Fitting a minibinder to an S23 ribosomal protein

How does a small protein grip a surface that is partly oily and partly charged? This site on the S23 ribosomal protein from the Parcubacteria group is mostly helical, and it mixes aromatic rings, leucines and alanines with lysines, glutamate and other polar residues. A binder has to cover the nonpolar parts without stranding polar groups away from water or a hydrogen-bond partner.

The target sequence is: MAQSFRDLRIWQDAYSLLLKVYSLSKDFPRHESYILESQLKKAALSIVANIAESQGRYGYQDKIQFLIVARGSVEETRSHLSVALGLGYIEKKPFQLLDDSYQNVAKGINSLVSYIRRQKNQQ

The starting design, a minibinder of 67 residues, is: SESPFAKLLKKVEAGDISVQFELLDKGLKSMKAAANGDEETEDGDPVMNEQDYKDFVRALKLLVDML

Structure prediction before any mutation:
């Protein structure tokens, strides 16, 4: 139980992607430090934090609530990455790799929520 | 004595967001060490135990609110 979050594939993927976001955003123009860069980092960090929080909760409803927040943060991260692409701060290929990877994280979150809902209904 | 995650959490609780890279780096190193079956990171820090995990997650949550 104490190590479940480290073994969770979606957590591991979100963490790896967070580090890539931090690395990528270093090249954003300086004027973005408190706007796009900050918003992107915040959204990406929120994914990792909320997945981890869900694994530390005992109640099914609490677990689901944190996962729903994490899923929303995935979409927010993808939106900020799209803006960065549109403004020319990142190239198309790195963008597409990140976007596809975040889509897979969102799919993984949805699968985990469905699994937890089935467990809740079975007792 | 006091774990690095407890120290980092105290700094974040005091409003110091400059530690975010150190927090993320130590988290990554702990995960790598655990995956290798090691009891310590390459920097000599113990791999996260249950309390370290709680401190790490709380520090992450506070950073989200502060960014």
């Amino acid at each position: 139980m104490a190590q479940s979050f480290r073994d969770l594939r979606i957590w591991q993927d979100a963490y790896s992607l967070l580090l890539k976001v931090y690395s990528l955003s270093k090249d954003f123009p300086r004027h973005e430090s408190y706007i796009l860069e900050s918003q992107l980092k915040k959204a990406a960090l929120s994914i990792v934090a909320n997945i981890a929080e869900s694994q530390g909760r005992y109640g099914y409803q609490d677990k689901i609530q944190f996962l729903i927040v994490a899923r929303g943060s995935v979409e927010e991260t993808r939106s900020h990455l799209s803006v960065a692409l549109g403004l020319g701060y990142i190239e198309k290929k790195p963008f597409q790799l990140l976007d596809d990877s975040y889509q897979n994280v969102a799919k993984g979150i949805n699968s985990l929520v469905s699994y937890i809902r089935r467990q809740k209904n079975q007792q | 004595s006091e774990s690095p995650f407890a120290k980092l959490l105290k700094k974040v609780e005091a409003g110091d967001i400059s530690v975010q890279f150190e927090l993320l780096d130590k988290g990554l190193k702990s995960m790598k060490a655990a995956a290798n079956g090691d009891e310590e990171t390459e920097d000599g820090d113990p791999v996260m135990n249950e309390q370290d995990y709680k401190d790490f997650v709380r520090a992450l949550k506070l950073l989200v609110d502060m960014l």

All structures and binding effects described here are computed predictions, not measurements. Each step edits the template, meaning the best design so far, and is judged against it. Edited residues always belong to the binder.

What happens when V64W puts a large aromatic side chain on the binder's third helix? The starting design has no reliable placement on the target, so V64 has no contacts to describe. The predicted effect is negative. The variant is no easier to place, which leaves the result without a structural explanation.

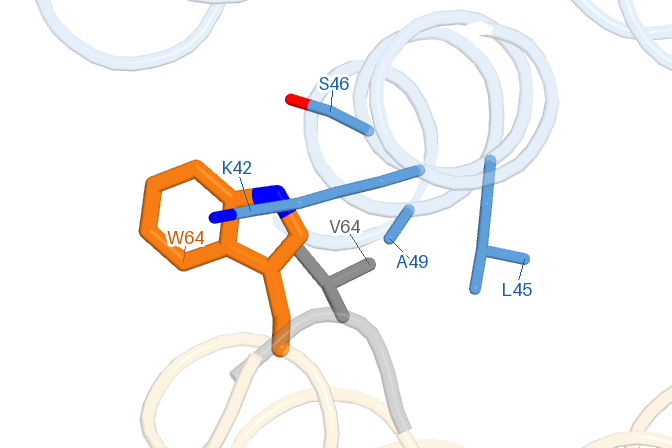
V64W near target K42, L45, S46 and A49, with the old side chain gray, the new one orange and target residues blue. Here and below, any dashes link polar atoms that lie close in one sampled model; the description keeps to bonds found in a majority of the models.

How does a smaller ring, V64F, fare in place of the same valine, whose partners are unknown? Here too the predicted effect is negative. No dependable pose emerges to show why, and the valine stays.

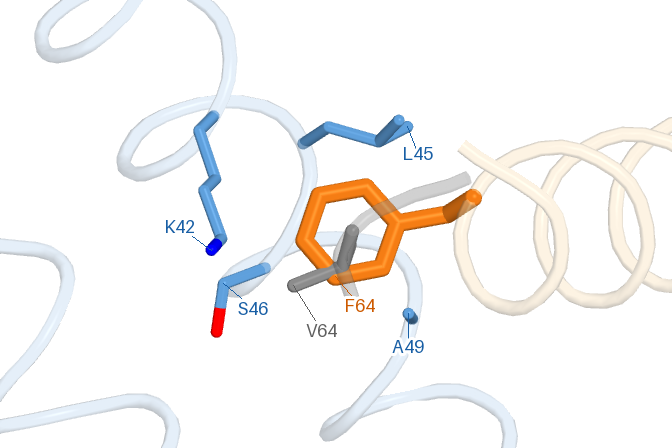
V64F beside target K42, L45, S46 and A49.

What does L60A do by shortening a third-helix leucine that likewise has no assignable contacts? Its predicted effect is negative. Alanine offers less nonpolar surface for folding or binding, but with neither design settled on the target, that explanation is only a guess.

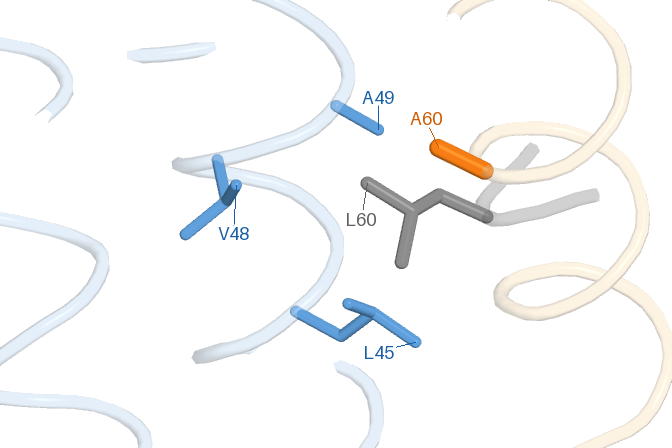
L60A beside target L45, V48 and A49.

What follows from E50K, a charge reversal on the same helix, where the glutamate has no known partner? The predicted effect is positive, and K50 enters the template. The binder now has a definable pose, yet the lysine makes no consistent contact with the target. A change in overall electrostatics could be involved, though the contacts do not explain the gain.

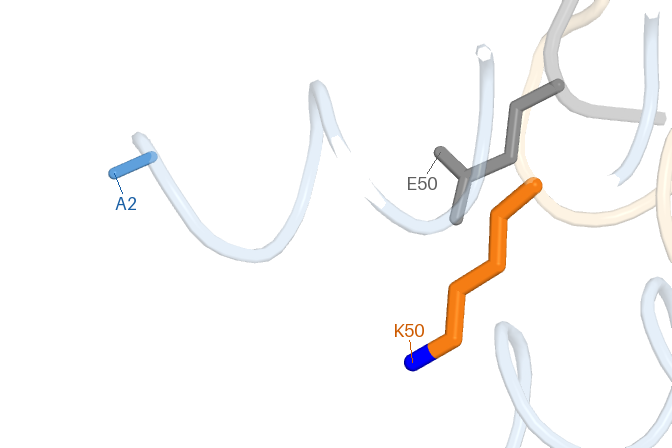
E50K with target A2.

Binder V57 now rests against target A52 and E53, and binder L60 against target A49. What comes of making V57T and L60V together? The pair has a negative predicted effect, and the pose becomes uncertain again. Threonine brings a hydroxyl into a packed position and valine has less reach than leucine, so either could loosen the fit over the target's alanines.

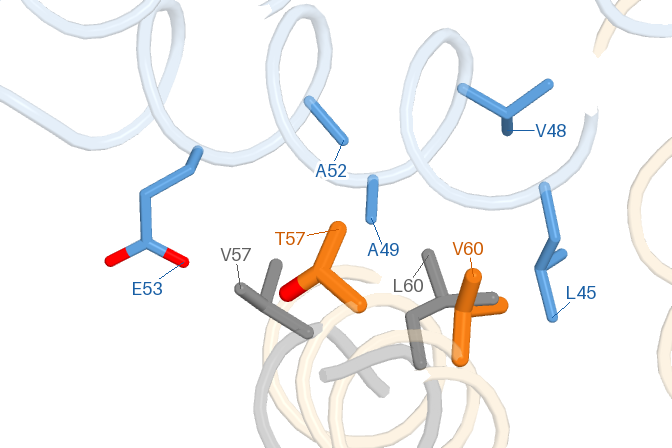
V57T and L60V beside target A49, A52 and E53.

How does the design respond to K61H with L67V? Binder K61 only grazes target E53 and F66, while the terminal L67 lies against target K41 and K42 and makes a backbone hydrogen bond to target S38. The predicted effect is large and positive, and both edits are carried forward. H61 sits against target A49 and hydrogen-bonds to E53, and V67 keeps the leucine's contacts. Elsewhere, binder Y53 gains packing with target A52 and a hydrogen bond to Q55, and binder D65 gains a backbone hydrogen bond to target K42. A compact ring that can both pack and donate a hydrogen bond plausibly suits an alanine beside a glutamate, but the credit cannot be divided between the edits.

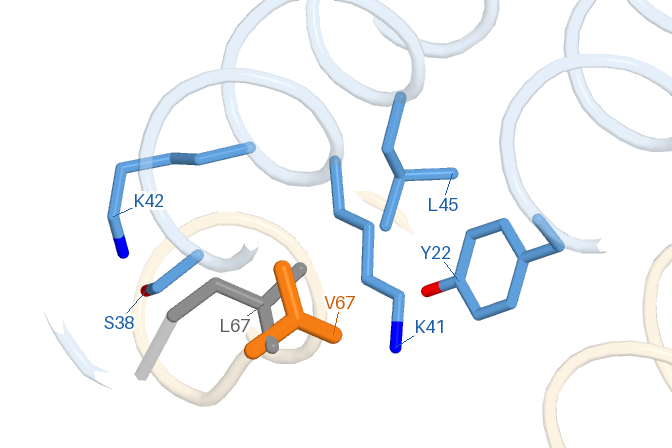
L67V beside target S38, K41 and K42.

What if one side chain shrinks while another grows, as in L24A with V57W? L24, on the binder's second helix, meets target W11 and Y15, and V57 meets target A52 and E53. The predicted effect is strongly negative, and the binder loses its defined placement. Alanine may leave the aromatic rings uncovered, tryptophan may be too bulky for the valine's space, or both.

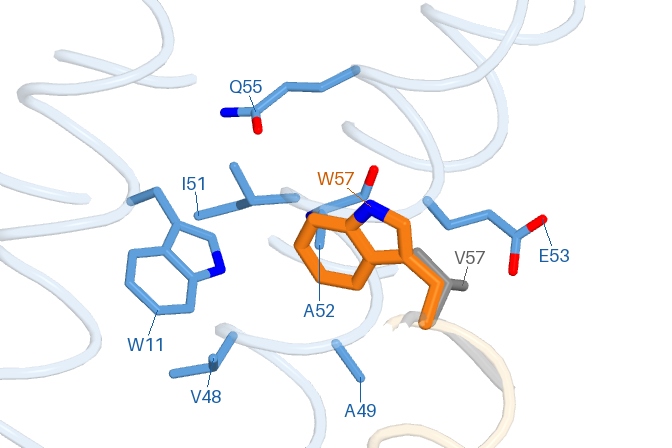
V57W laid onto the template's pose, near target W11, A52 and E53.

Binder L24 touches target W11 and Y15, and binder L60 touches target A49. What happens when both become aromatic through L24F and L60F? The result is a large negative predicted effect, with no trustworthy pose. Phenylalanine is hydrophobic like leucine, but it is flat, rigid and larger, so shape is the likely trouble at one position or both.

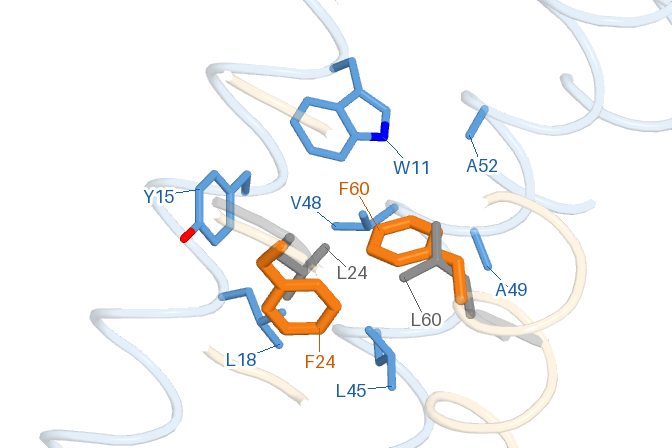
L24F and L60F laid onto the template's pose, near target W11, Y15 and A49.

What is the effect of D25N with V67K, which removes a negative charge and adds a positive one? D25 just brushes target Y15, whereas V67 packs with target K41 and K42 and has a backbone hydrogen bond to S38. The prediction is sharply negative, and the variant cannot be placed reliably. A lysine next to the target's lysines could be repelled, although D25N may also contribute.

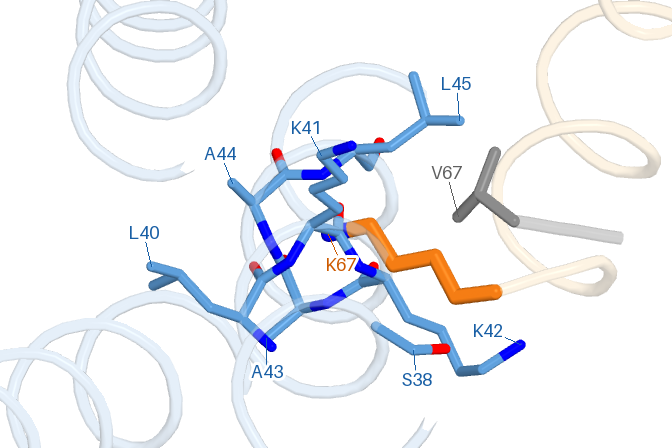
V67K laid onto the template's pose, near target S38, K41 and K42.

How do L24I and H61Y fare together? L24 lies on target W11 and Y15, and H61 links target A49 and E53. Their predicted effect is strongly negative, leaving no clear binding arrangement. Isoleucine branches closer to the backbone than leucine, and tyrosine holds its polar group farther out than histidine. Either change in geometry might spoil a close fit.

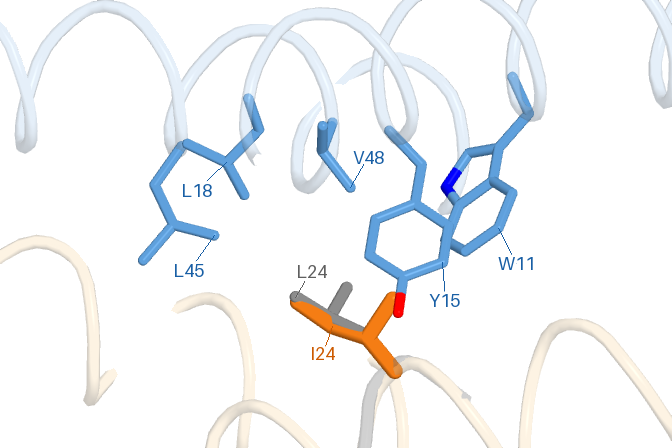
L24I laid onto the template's pose, near target W11, Y15 and L18.

In the current template, binder V64 nestles against target L45 and S46 and makes a backbone hydrogen bond to K42. What does the longer, more flexible side chain of V64M do? It has a large negative predicted effect. Methionine still touches L45 and S46, but the backbone bond is gone. Binder D65 exchanges its own backbone bond to target K42 for a salt bridge, and binder Y53 loses its hydrogen bond to target Q55. The added bulk probably shifts the helix, at a cost the salt bridge does not repay.

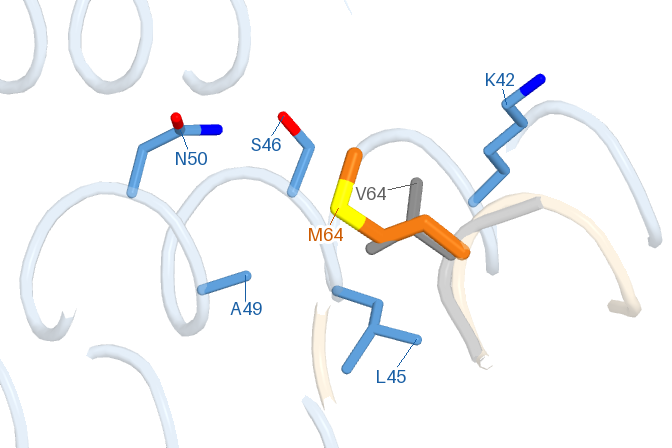
V64M beside target K42, L45 and S46.

What about the smaller ring of Y53H? Binder Y53 packs against target A52 and G56, and hydrogen-bonds to the A52 backbone and to Q55. The predicted effect is about neutral, so the template keeps its tyrosine. Histidine preserves the bond to the A52 backbone and leans on Q55 without hydrogen-bonding to it. This suggests that either polar ring can serve here.

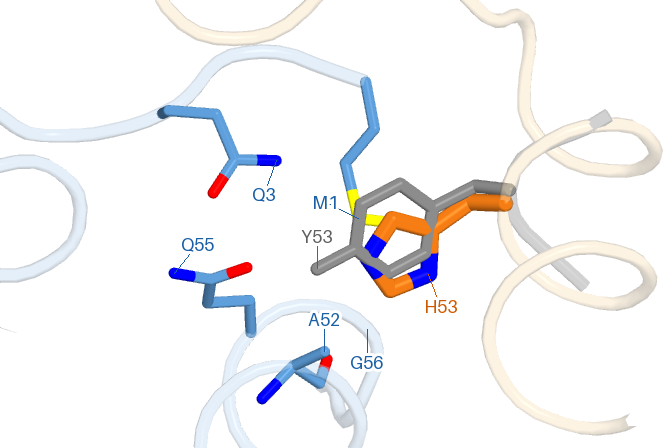
Y53H beside target A52, Q55 and G56.

What happens when L28V and Y53N shorten a side chain on each of the two contacting helices? L28 spans target W11, Q12 and Y15, and Y53 engages target A52, Q55 and G56. The predicted effect is negative by a wide margin. V28 reaches only Y15, N53 has no lasting target contact, and binder D65 loses its backbone bond to target K42. Both replacements appear too short for their jobs, though their separate costs are unknown.

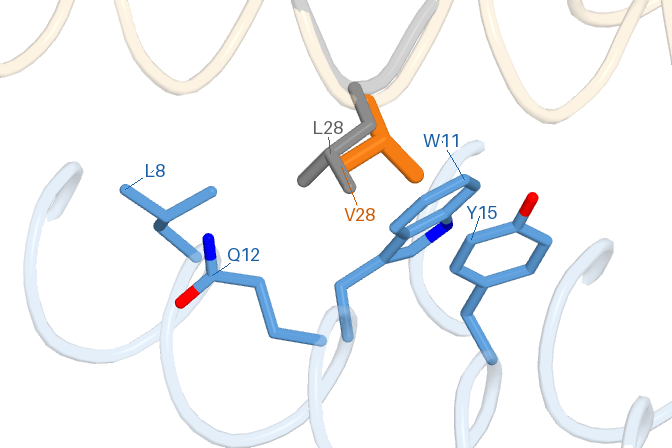
L28V beside target W11, Q12 and Y15.

Binder Q20 touches and hydrogen-bonds to target Y22, while binder Y53 still meets target A52, Q55 and G56. What do Q20M and Y53H do together? The predicted effect is positive, and both join the template. M20 gives up the hydrogen bond but packs against target L45 as well as Y22. H53 hydrogen-bonds to the backbones of target A52 and G56 and rests on G56. Since Y53H alone is neutral on the same template, the gain probably depends on methionine, by itself or in concert with histidine. Its flexible nonpolar chain seems suited to bridging a tyrosine ring and a leucine.

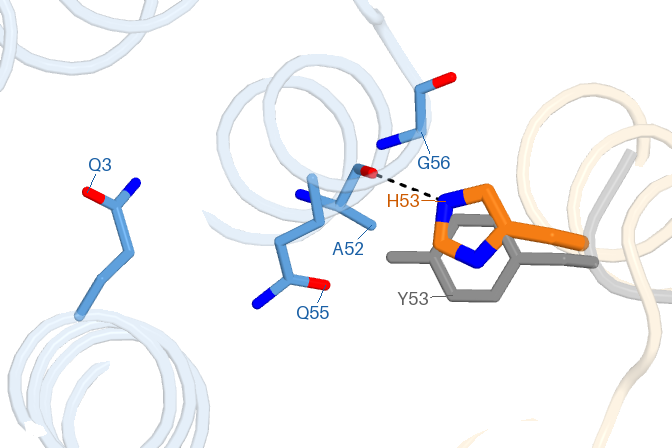
Y53H with target Q3, A52, Q55 and G56.

What results from pairing L60F with M66Q? L60 covers target A49, and M66 has only a glancing contact with target K42. A strongly negative effect is predicted, and the pose is no longer dependable. The ring may crowd the target's helix, or the more polar glutamine may disturb the binder's own packing. This step cannot distinguish the two.

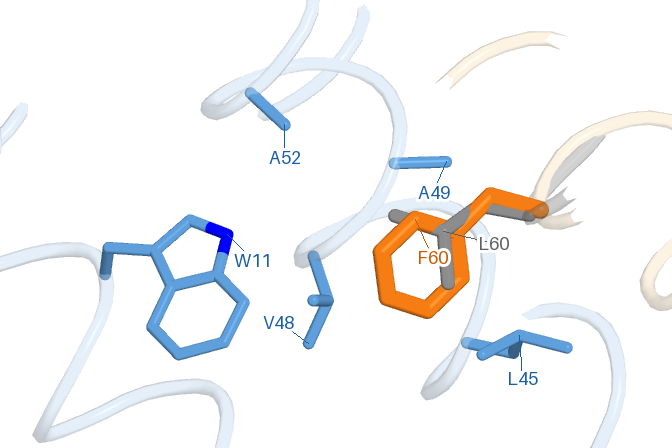
L60F beside target L45, V48, A49 and A52.

How does the template take L24Q with H61Y? L24 contacts target W11 and Y15, while H61 sits against target A49 and hydrogen-bonds to E53. The predicted effect is large and negative, with no settled pose. Burying an amide against the aromatic patch could be costly, and tyrosine might overshoot E53. H61Y has now appeared in two unfavorable pairs, but each also changes L24, so its own effect is unresolved.

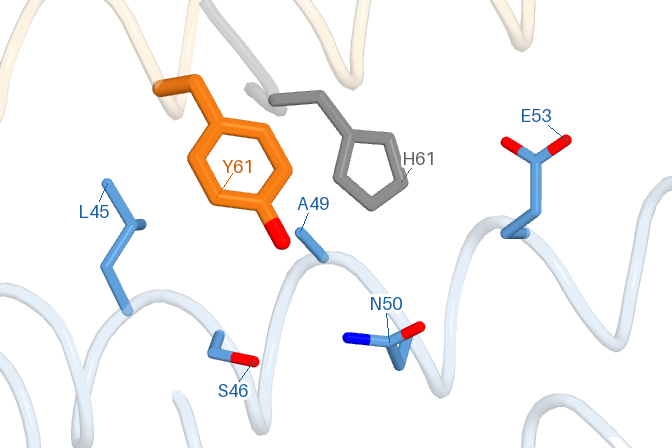
H61Y beside target A49, N50 and E53.

What about trading one hydrophobic side chain for another, with M20L and L28F? M20 bridges target Y22 and L45, and L28 lies across target W11, Q12 and Y15. The predicted effect is heavily negative. The new residues keep the same partners, while binder K32 loses its packing against target L8. Those contacts hardly account for so large a drop, which may reflect a poorer fit against the same neighbours.

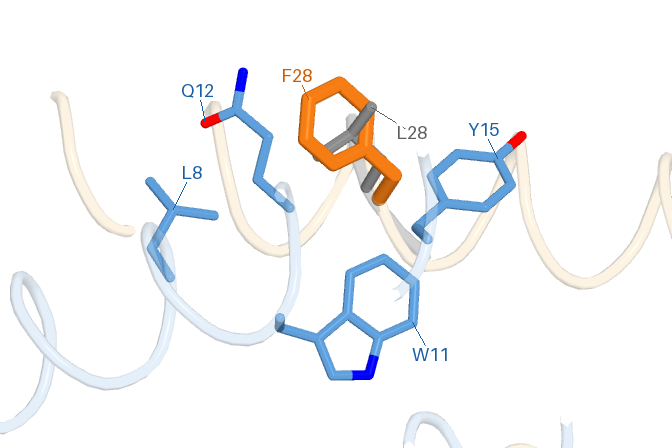
L28F beside target L8, W11, Q12 and Y15.

What does L60F do alone, replacing the leucine that covers target A49? Its predicted effect is strongly negative, and the binder has no reliable position on the target. This edit is therefore enough to do the damage without M66Q. The target's small alanine probably lets the helices approach closely, leaving room for leucine but not for a rigid ring.

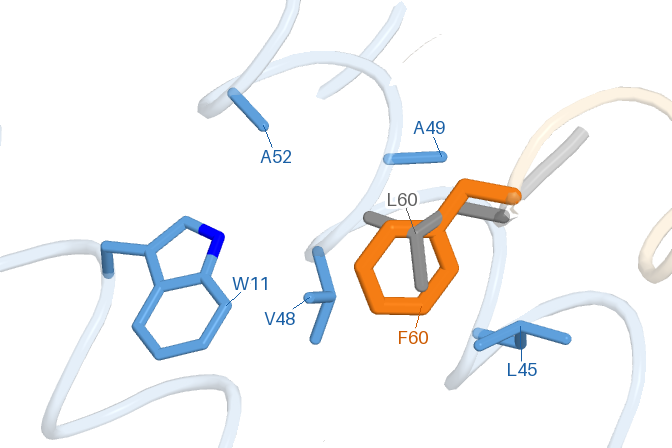
L60F with target W11, V48, A49 and A52.

How does L28F fare by itself, where leucine touches target W11, Q12 and Y15? The step has a large negative predicted effect, so the leucine stays. Phenylalanine keeps those partners and also reaches target L8, so lost contact is not the explanation. The ring may sit awkwardly or strain the surrounding packing, and it needs no help from M20L to set the design back.

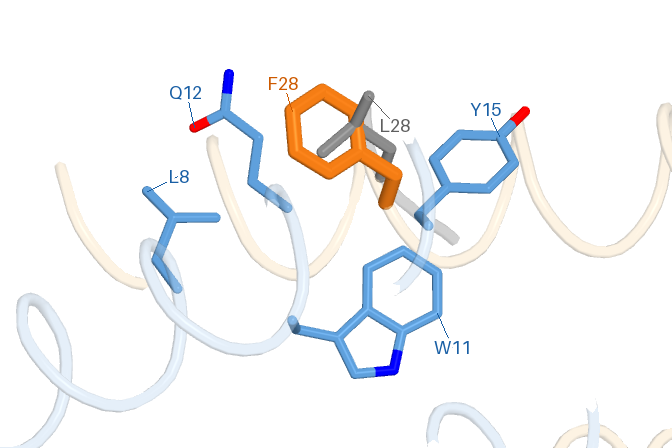
L28F with target L8, W11, Q12 and Y15.

The best design overall carries Q20M, E50K, Y53H, K61H and L67V. It is predicted to be far better than the start, and its modelled interface is confidently defined.

Its sequence is: SESPFAKLLKKVEAGDISVMFELLDKGLKSMKAAANGDEETEDGDPVMNKQDHKDFVRALHLLVDMV

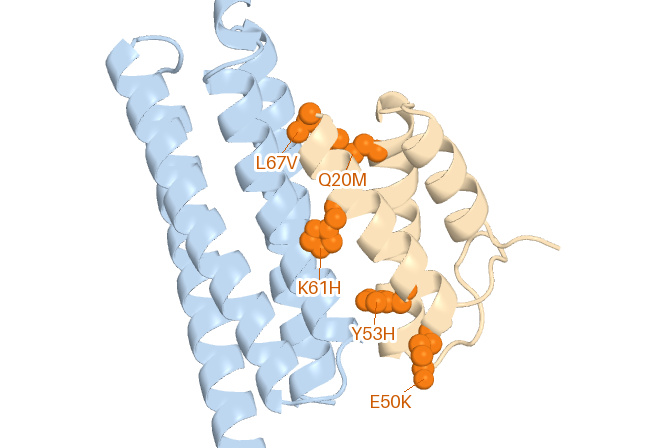
The whole final complex, with the target pale blue, the binder pale orange and side chains that differ from the start as orange spheres.

The predictions favor a binder that lays two helices on this target, with the second helix supplying mostly nonpolar cover. Binder M20 bridges target Y22 and L45, and binder L24 and L28 cover target W11 and Y15. Leucine is preferred at both 24 and 28, although position 24 is only ever changed alongside another edit. Binder F21 meets target L19 and Y22, binder M31 meets target W11 and Q55, and binder K32 meets target L8, but no step tests these positions.

On the third helix, the predictions favor modest aliphatic side chains: V57 against target A52 and E53, L60 against target A49, and V64 against target L45 and S46. The untested binder F56 adds packing with target W11 and A52. Polar rings supply hydrogen bonds, with histidine or tyrosine at binder position 53 reaching the target's A52 backbone and histidine at 61 reaching target E53. At one end, binder K50 packs against and hydrogen-bonds to target Y58 in the final model. At the other, binder V64 and D65 make backbone hydrogen bonds to target K42, as the terminal V67 does to target S38.

The clearest things to avoid, according to the predictions, are phenylalanine at binder positions 28 and 60, alanine at 60, and larger side chains at 64. Paired edits also caution, less directly, against replacing L24, V57 or H61, shortening position 53 to asparagine, or putting lysine at 67 beside the target's lysines. Across this site, the models favor side chains that match the available space over those that simply add hydrophobic bulk.